Client: A tyrosine sits in a proline-rich loop of my target, a DUF6171 family protein from Paenibacillus, and my antibody Fv faces it.

The target sequence is: MKISEAKIALLVEMASRSRPAVEDAEYERRVSICADCPGLQYGKTCRYCGCLVQVRAKLVESTCPFPYEPRWT

The starting Fv is: VH: QVQLQETGGGLVQPGASMKLSCKASGFTDDGHYVYWVRQRPGQGLEWVAWIIMYNEDTDYNDKVKGRATITRDTSSNTAYLQMSSLTSEDTAVYYCARLDTRGLYWGQGTTVTVSS VL: DIVLTQTPLTLPVSPGQRATISCRASQSLLKSGINLLQWYQQKPGQPPKLLVYWGSKLFSGVPARFSGSGSGTDFTLTIHPVEPEDFATYFCQQDFSIRMTFGGGTKLEIK

Co-folded model of the target and the binder:
């Protein structure tokens, strides 16, 4: 999948405006966990939900979709 | 309670088409893979196709590519498998399975019998 | 696709004994420190039931007599002691690829 960083940033911003967002420290923590995850595809998406990791990680409501043992909560 | 129920199996003639349904209930997450996995009589399990319910990305086993189509209906939380040009090699129990944080959840299966 | 080869195909054992089942993968299933291989039990007319995930982690509710070991390409499921309810077919399954594959199965039979 080829999506620009600018488009990712826009999607994160849109998600954070429409739904509760986590604090920056928690966001960065979640993203860093995804960066070292076997489920990461193309550096950007999680194979287990098909979603952009940065968008999913930004939302308070989200949980990690990693099977058996979610990597963040 | 999470449940998956397959329907649409039965007896079909060679060369015919089939459409199987996988209805999920009790799931609260919309980002799941739905897999179709089949098991021929006395044989092991063979992946057939998957769809990501969120974005409709799909992939197919080479043995069914070109004659299989997997689709979804998000309003009913249902995935479908259509296959055409059926042969006796397609006789199997067809399971749907949904991957989430507890691993693969399996339905009870629906049996497709292709006979002349 | 990733090929999983199980041995033996049929394993006769008596209750109380140890059963050992092997699964070999055509490539390493180790990714980011995790072995992406599962073990399932299947009884006739039923869907598979998960026993072990990530090569060695026992799934919730599964009796402690089941254990998994191995890494990379070579994996083992051990049942000790074998109980009467354990006579069934066992499959390994990989999700290293989203194009998942299964081993051919090992039928555990009463001796």

How do they meet?

Consultant: The structures here are computer models, so every effect on binding is a prediction rather than a measurement. Binder residues carry HC or LC, for heavy or light chain, and are numbered sequentially along each chain. Unprefixed residues are the target's.

Your tyrosine, Tyr68, lies against LC Gln38, LC Leu50, LC Tyr53 and LC Trp54. Its neighbour Glu69 pairs with LC Lys57. Elsewhere, CDR-L1 covers Pro38, CDR-L3 holds Arg47, and the heavy chain meets Tyr48 and Arg56. Each trial is compared with the reference, meaning the best design so far.

Client: What does HC H32G, in CDR-H1, do?

Consultant: Predicted binding stays about the same, so the starting design remains the reference. The histidine only grazes Tyr48, and the glycine only grazes Cys49. There seems to be little interaction to lose by removing this side chain.

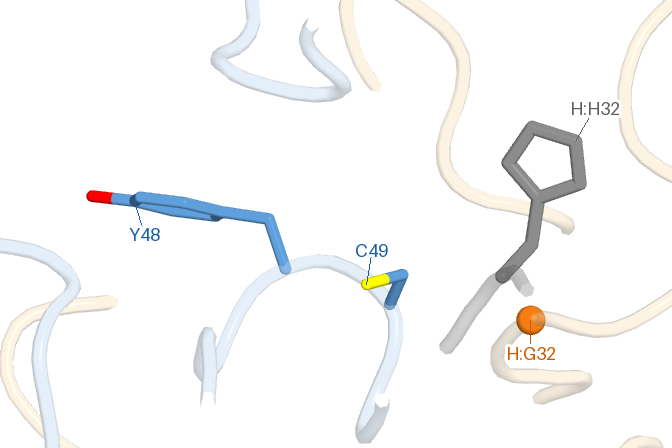
HC H32G near target Tyr48 and Cys49, with the old side chain in gray, the new residue in orange and target residues in blue. Each close-up shows one of several predicted models, with close polar atoms joined by dashes; the discussion ignores those that don't recur across predictions.

Client: And HC N55T/LC K57F, in CDR-H2 and CDR-L2?

Consultant: The pair is predicted to bind more weakly and is dropped. In the reference, HC Asn55 brushes Gly50 and LC Lys57 forms a salt bridge with Glu69. Phenylalanine cannot supply that charge, which is a plausible cost. However, the variant has no reliable modelled placement, and either substitution could be responsible.

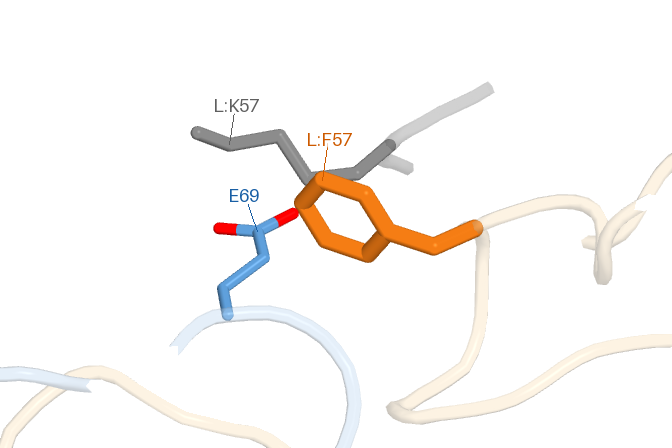
LC K57F and target Glu69.

Client: How about HC L99F/R102N, both in CDR-H3?

Consultant: It ranks about level with the reference and is not kept. Phenylalanine rests against Tyr48 and Pro67 as leucine does, while HC position 102 stays at the fringe of Tyr68. Nearby, HC His32 gains a backbone hydrogen bond with Cys49, but HC Tyr33 loses its bond to the Arg47 backbone, and HC Thr101 slips off Pro65 and Pro70. Gains and losses may cancel.

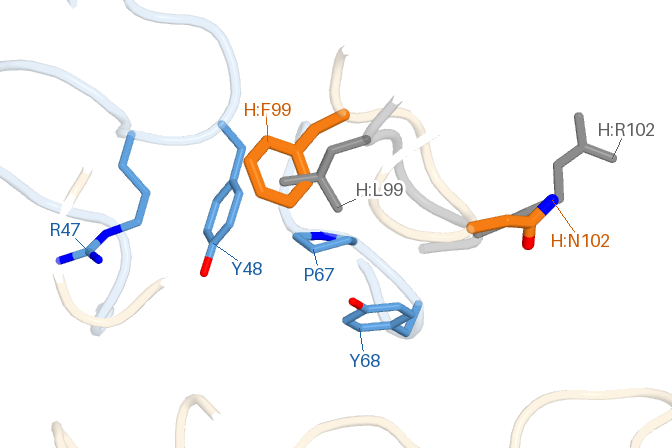
HC L99F/R102N with target Arg47, Tyr48, Pro67 and Tyr68.

Client: What happens with LC Y53T/I98L, in the framework and CDR-L3?

Consultant: The modelled interaction gets much weaker, and the reference stands. LC Tyr53 normally lies against Tyr68 and Glu69 and hydrogen-bonds to the latter, while LC Ile98 leans on Arg47. The variant cannot be placed with confidence, so its contacts are unknown. Threonine is probably too short to replace the ring, though this trial does not separate the substitutions.

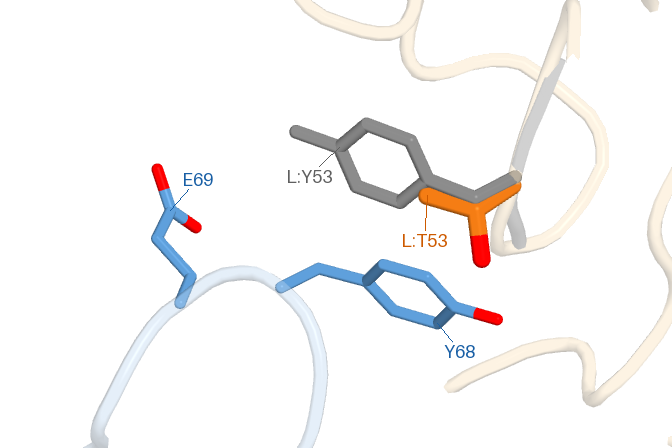
LC Y53T beside target Tyr68 and Glu69.

Client: What about HC Y54P/G103V, in CDR-H2 and CDR-H3?

Consultant: That is a poorer predicted binder, and it is set aside. HC Tyr54 only skims Cys49 and Gly50, as HC Gly103 does Pro67 and Tyr68, and no trustworthy pose emerges for the variant. Such light contacts explain little. Proline restricts the backbone and valine cannot adopt all of glycine's conformations, so altered loop shapes are one possibility.

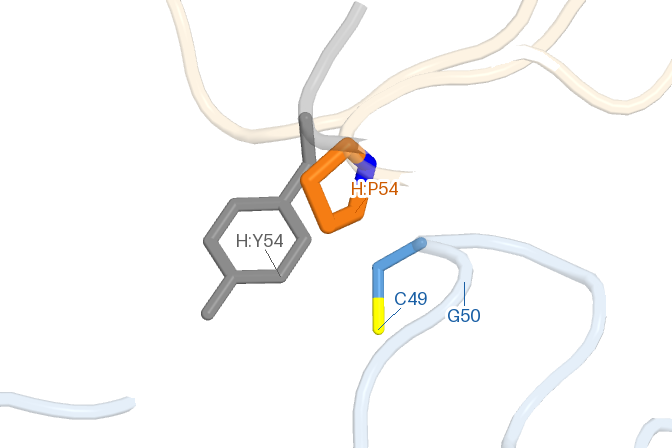
HC Y54P near target Cys49 and Gly50.

Client: How does LC S32K, in CDR-L1, fare?

Consultant: It is predicted to bind more tightly and becomes the reference. Serine reaches only Pro38. Lysine keeps that contact, extends along Cys37 and Asp36, and forms a salt bridge with the aspartate. Its length and positive charge appear to suit this acidic spot on a target helix.

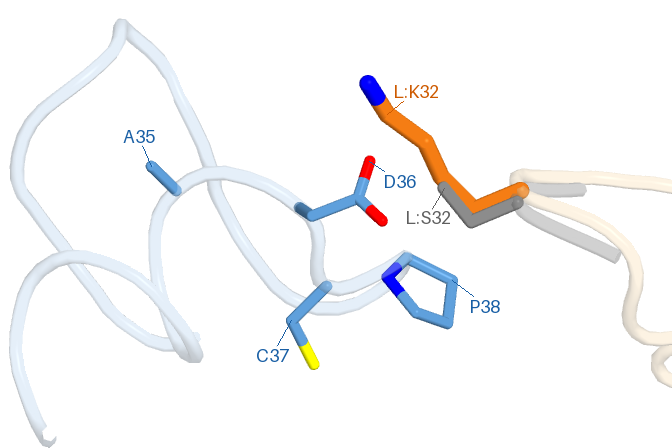
LC S32K with target Ala35, Asp36, Cys37 and Pro38.

Client: On that background, what does HC D30G/LC K31W do in CDR-H1 and CDR-L1?

Consultant: It is predicted to destabilize the complex, so neither is carried forward. HC position 30 goes from no steady contact to a faint one with Arg56. LC Lys31 sits on Pro38 and hydrogen-bonds to its backbone, whereas tryptophan spreads over Pro38, Gly39, Arg47 and Tyr48 without that bond. HC Tyr54 gains Cys51, but LC Lys32 loses its packing against Asp36 and Cys37, and HC Tyr33 its packing against Arg47. The bulky ring may be disturbing its neighbours.

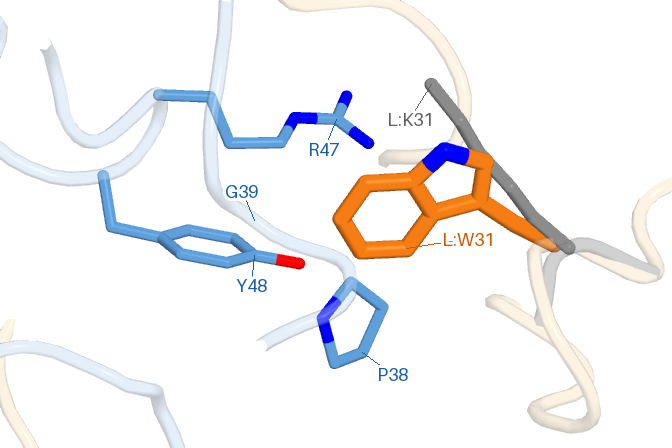
LC K31W with target Pro38, Gly39, Arg47 and Tyr48, the old binder overlaid on the new pose.

Client: And HC T101N/LC L36F, in CDR-H3 and CDR-L1?

Consultant: The modelled interaction gets much stronger, and both join LC S32K in the reference. HC Asn101 keeps threonine's contacts with Pro65 and Pro70 and its main-chain hydrogen bond with Tyr68, and adds a hydrogen bond to the Cys64 backbone. Where LC Leu36 hardly reaches Pro38 and Tyr48, phenylalanine settles against Pro38 and Phe66.

Around them, HC Ile52 picks up Cys49 and HC Tyr54 picks up Cys51, while LC Ile34 leaves Pro38 and LC Ser97 loses its backbone bond to Arg47. An amide reaching exposed backbone and a ring filling a nonpolar gap could both help, so neither gets sole credit.

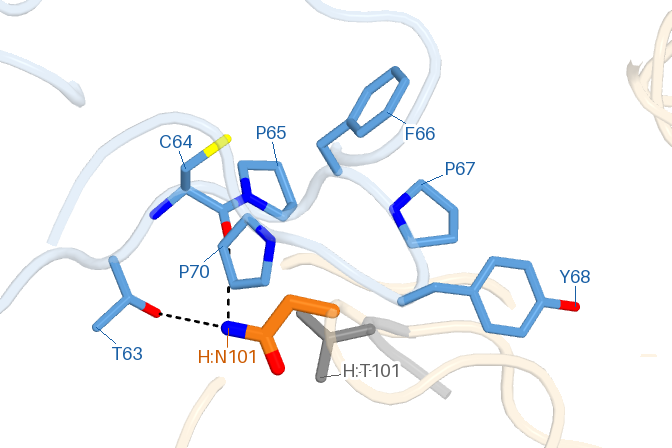
HC T101N beside the target loop from Thr63 to Pro70.

Client: What comes of HC V34I/LC K57R, in CDR-H1 and CDR-L2?

Consultant: Predicted binding is essentially unchanged, and the reference stays. Neither valine nor isoleucine at HC position 34 makes steady contact with the target. Arginine preserves lysine's salt bridge with Glu69, so the interface chemistry is much the same.

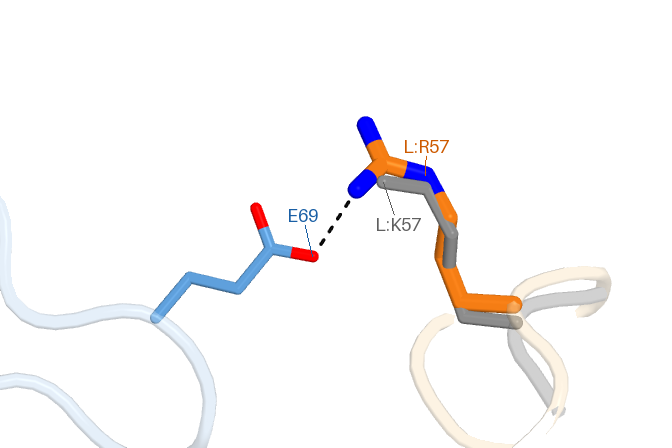
LC K57R and target Glu69.

Client: Does HC G31I, in CDR-H1, change anything?

Consultant: It ranks about the same and is not adopted. Glycine lightly touches Tyr48, Cys49, Arg56 and Pro65, while isoleucine makes firmer contact with Cys49 and Arg56. However, HC Asp29 loses its salt bridge with Arg56, and HC Tyr54 comes away from Cys51. The new packing seems merely to replace existing interactions.

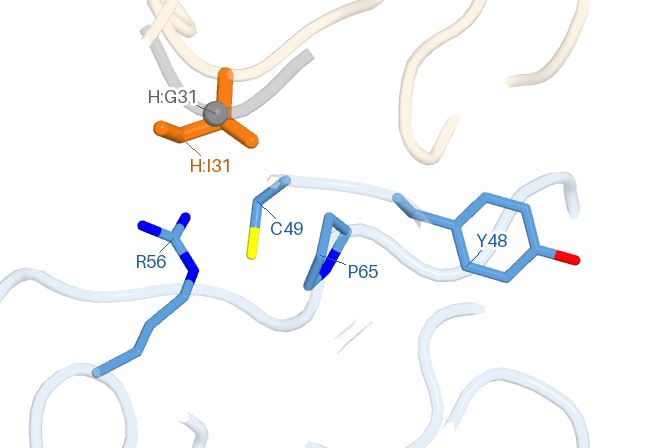
HC G31I among target Tyr48, Cys49, Arg56 and Pro65.

Client: What about the framework substitution LC Y53R?

Consultant: It ranks worse, so tyrosine stays. Arginine still lies against Tyr68 and Glu69, and it exchanges the hydrogen bond to Glu69 for a salt bridge. Those contacts alone do not explain the decline. My inference is that a rigid aromatic ring fits here in a way that a flexible, charged chain cannot match.

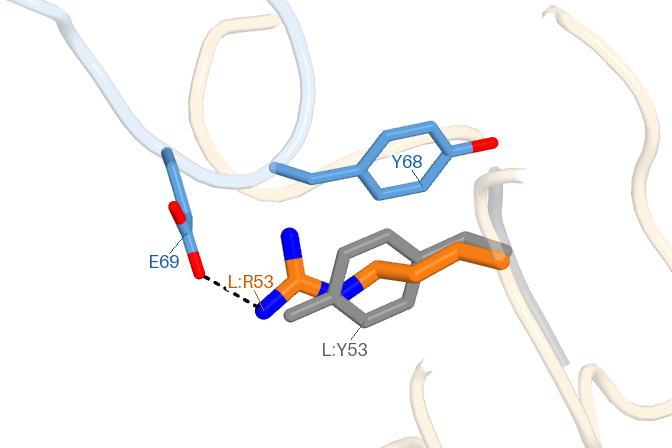
LC Y53R beside target Tyr68 and Glu69.

Client: How does HC H32G/Y54G, in CDR-H1 and CDR-H2, turn out?

Consultant: The modelled interaction holds about steady, leaving the reference in place. HC position 32 grazes Tyr48 with either residue. Removing the HC Tyr54 ring gives up the Cys51 contact, which suggests that this contact contributes little. It also suggests that losing the ring is not what hurts the earlier variant with proline here.

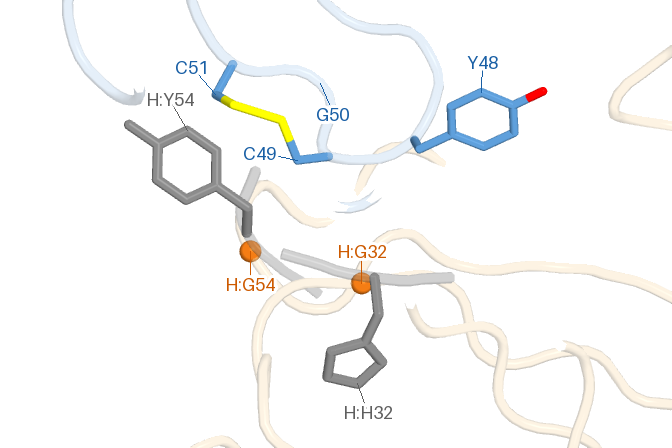
HC H32G/Y54G with target Tyr48, Cys49, Gly50 and Cys51.

Client: And HC N101T/LC Y53V, in CDR-H3 and the framework?

Consultant: This is a far poorer predicted binder, and it is discarded. Returning to threonine removes the hydrogen bond to the Cys64 backbone. Valine still touches Tyr68 but neither packs against nor bonds to Glu69, and LC Gln38 loses contact with Tyr68. New contacts from LC Phe59 to Tyr68, LC Lys57 to Glu69 and LC Ile34 to Pro38 apparently do not compensate. Both substitutions remove a hydrogen bond, and their shares of the loss cannot be separated.

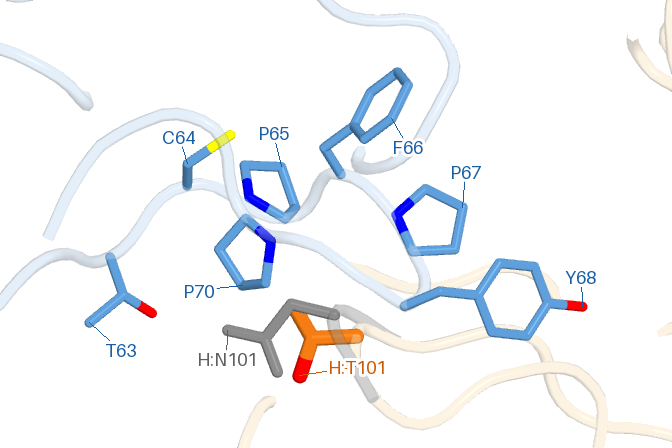
HC N101T beside the target loop from Thr63 to Pro70.

Client: What does LC K31R/I98Q do, in CDR-L1 and CDR-L3?

Consultant: It is predicted to bind about as tightly as the reference, which is retained. Arginine stays on Pro38 but lacks lysine's hydrogen bond to the backbone, and it brings its positive charge near Arg47. Glutamine only brushes Gln41 and Arg47, where isoleucine rests firmly on Arg47. These changes look unfavorable, so the level result suggests that the lost bond and packing are dispensable.

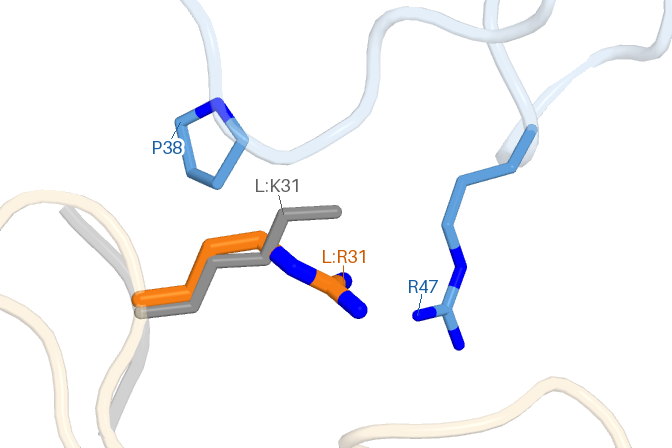
LC K31R near target Pro38 and Arg47.

Client: How does LC K57R, in CDR-L2, fare alone?

Consultant: The predicted stability of the complex hardly moves, and lysine is kept. Either side chain forms the salt bridge with Glu69. Together with the earlier paired trial, this suggests that either positive residue serves.

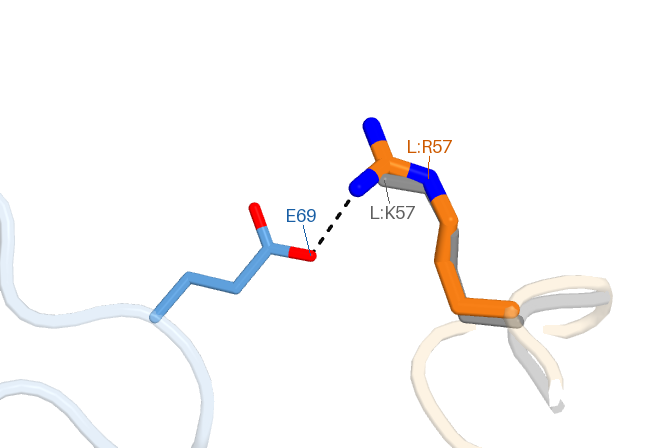
LC K57R facing target Glu69.

Client: And LC K31W, in CDR-L1, alone?

Consultant: It is predicted to bind more weakly, so the reference holds. Tryptophan covers Asp36, Cys37 and Pro38 but gives up lysine's hydrogen bond to the Pro38 backbone. The arginine variant also lacks that bond without an evident penalty, so the ring's bulk or the missing positive charge is the likelier cause. Touching more of the target does not guarantee better predicted binding.

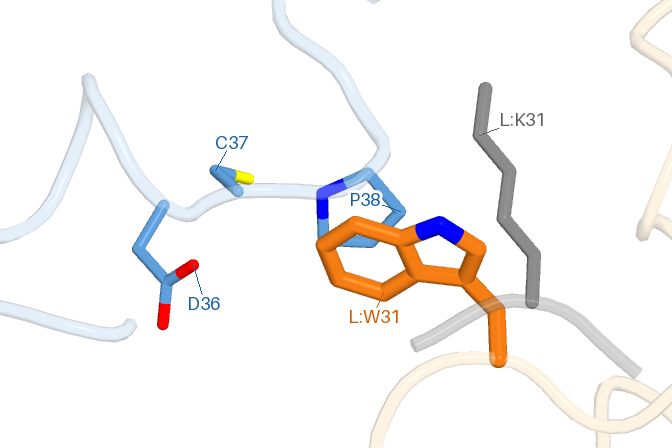
LC K31W with target Asp36, Cys37 and Pro38.

Client: Which design comes out best overall?

Consultant: The one carrying HC T101N/LC S32K/LC L36F. It ranks far better than the start, although its predicted interface is only moderately confident.

Its sequence is: VH: QVQLQETGGGLVQPGASMKLSCKASGFTDDGHYVYWVRQRPGQGLEWVAWIIMYNEDTDYNDKVKGRATITRDTSSNTAYLQMSSLTSEDTAVYYCARLDNRGLYWGQGTTVTVSS VL: DIVLTQTPLTLPVSPGQRATISCRASQSLLKKGINFLQWYQQKPGQPPKLLVYWGSKLFSGVPARFSGSGSGTDFTLTIHPVEPEDFATYFCQQDFSIRMTFGGGTKLEIK

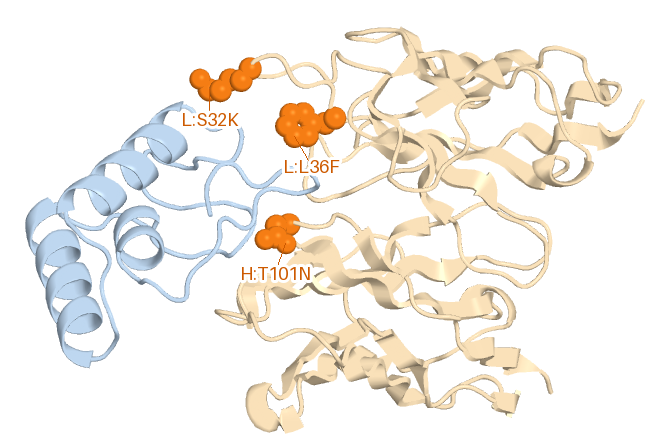
The whole final complex, with the target in pale blue, the binder in pale orange and the side chains that differ from the start as orange spheres.

Client: So what does this target want from a binder?

Consultant: The predictions favor a close fit around the loop from Cys64 to Pro70. That means aromatic rings at LC Tyr53 and LC Trp54 against Tyr68 and Glu69. It also means an amide at HC position 101 reaching the Cys64 backbone and a phenylalanine at LC position 36 spanning Pro38 and Phe66, a gain seen only with the two together.

They also favor long, positive side chains opposite the target's acids: lysine at LC position 32 for Asp36, and lysine or arginine at LC position 57 for Glu69. LC position 31 appears to accept either beside Pro38. HC Tyr33 and the CDR-L3 backbone hold Arg47 in the best model, while HC positions 32 and 54 tolerate glycine.

The predictions argue against replacing LC Tyr53, even to gain a salt bridge, and against tryptophan at LC position 31. More tentatively, since the evidence comes from paired substitutions, they disfavor removing the charge at LC position 57 and constraining the heavy-chain loops with proline at HC position 54 and valine at HC position 103.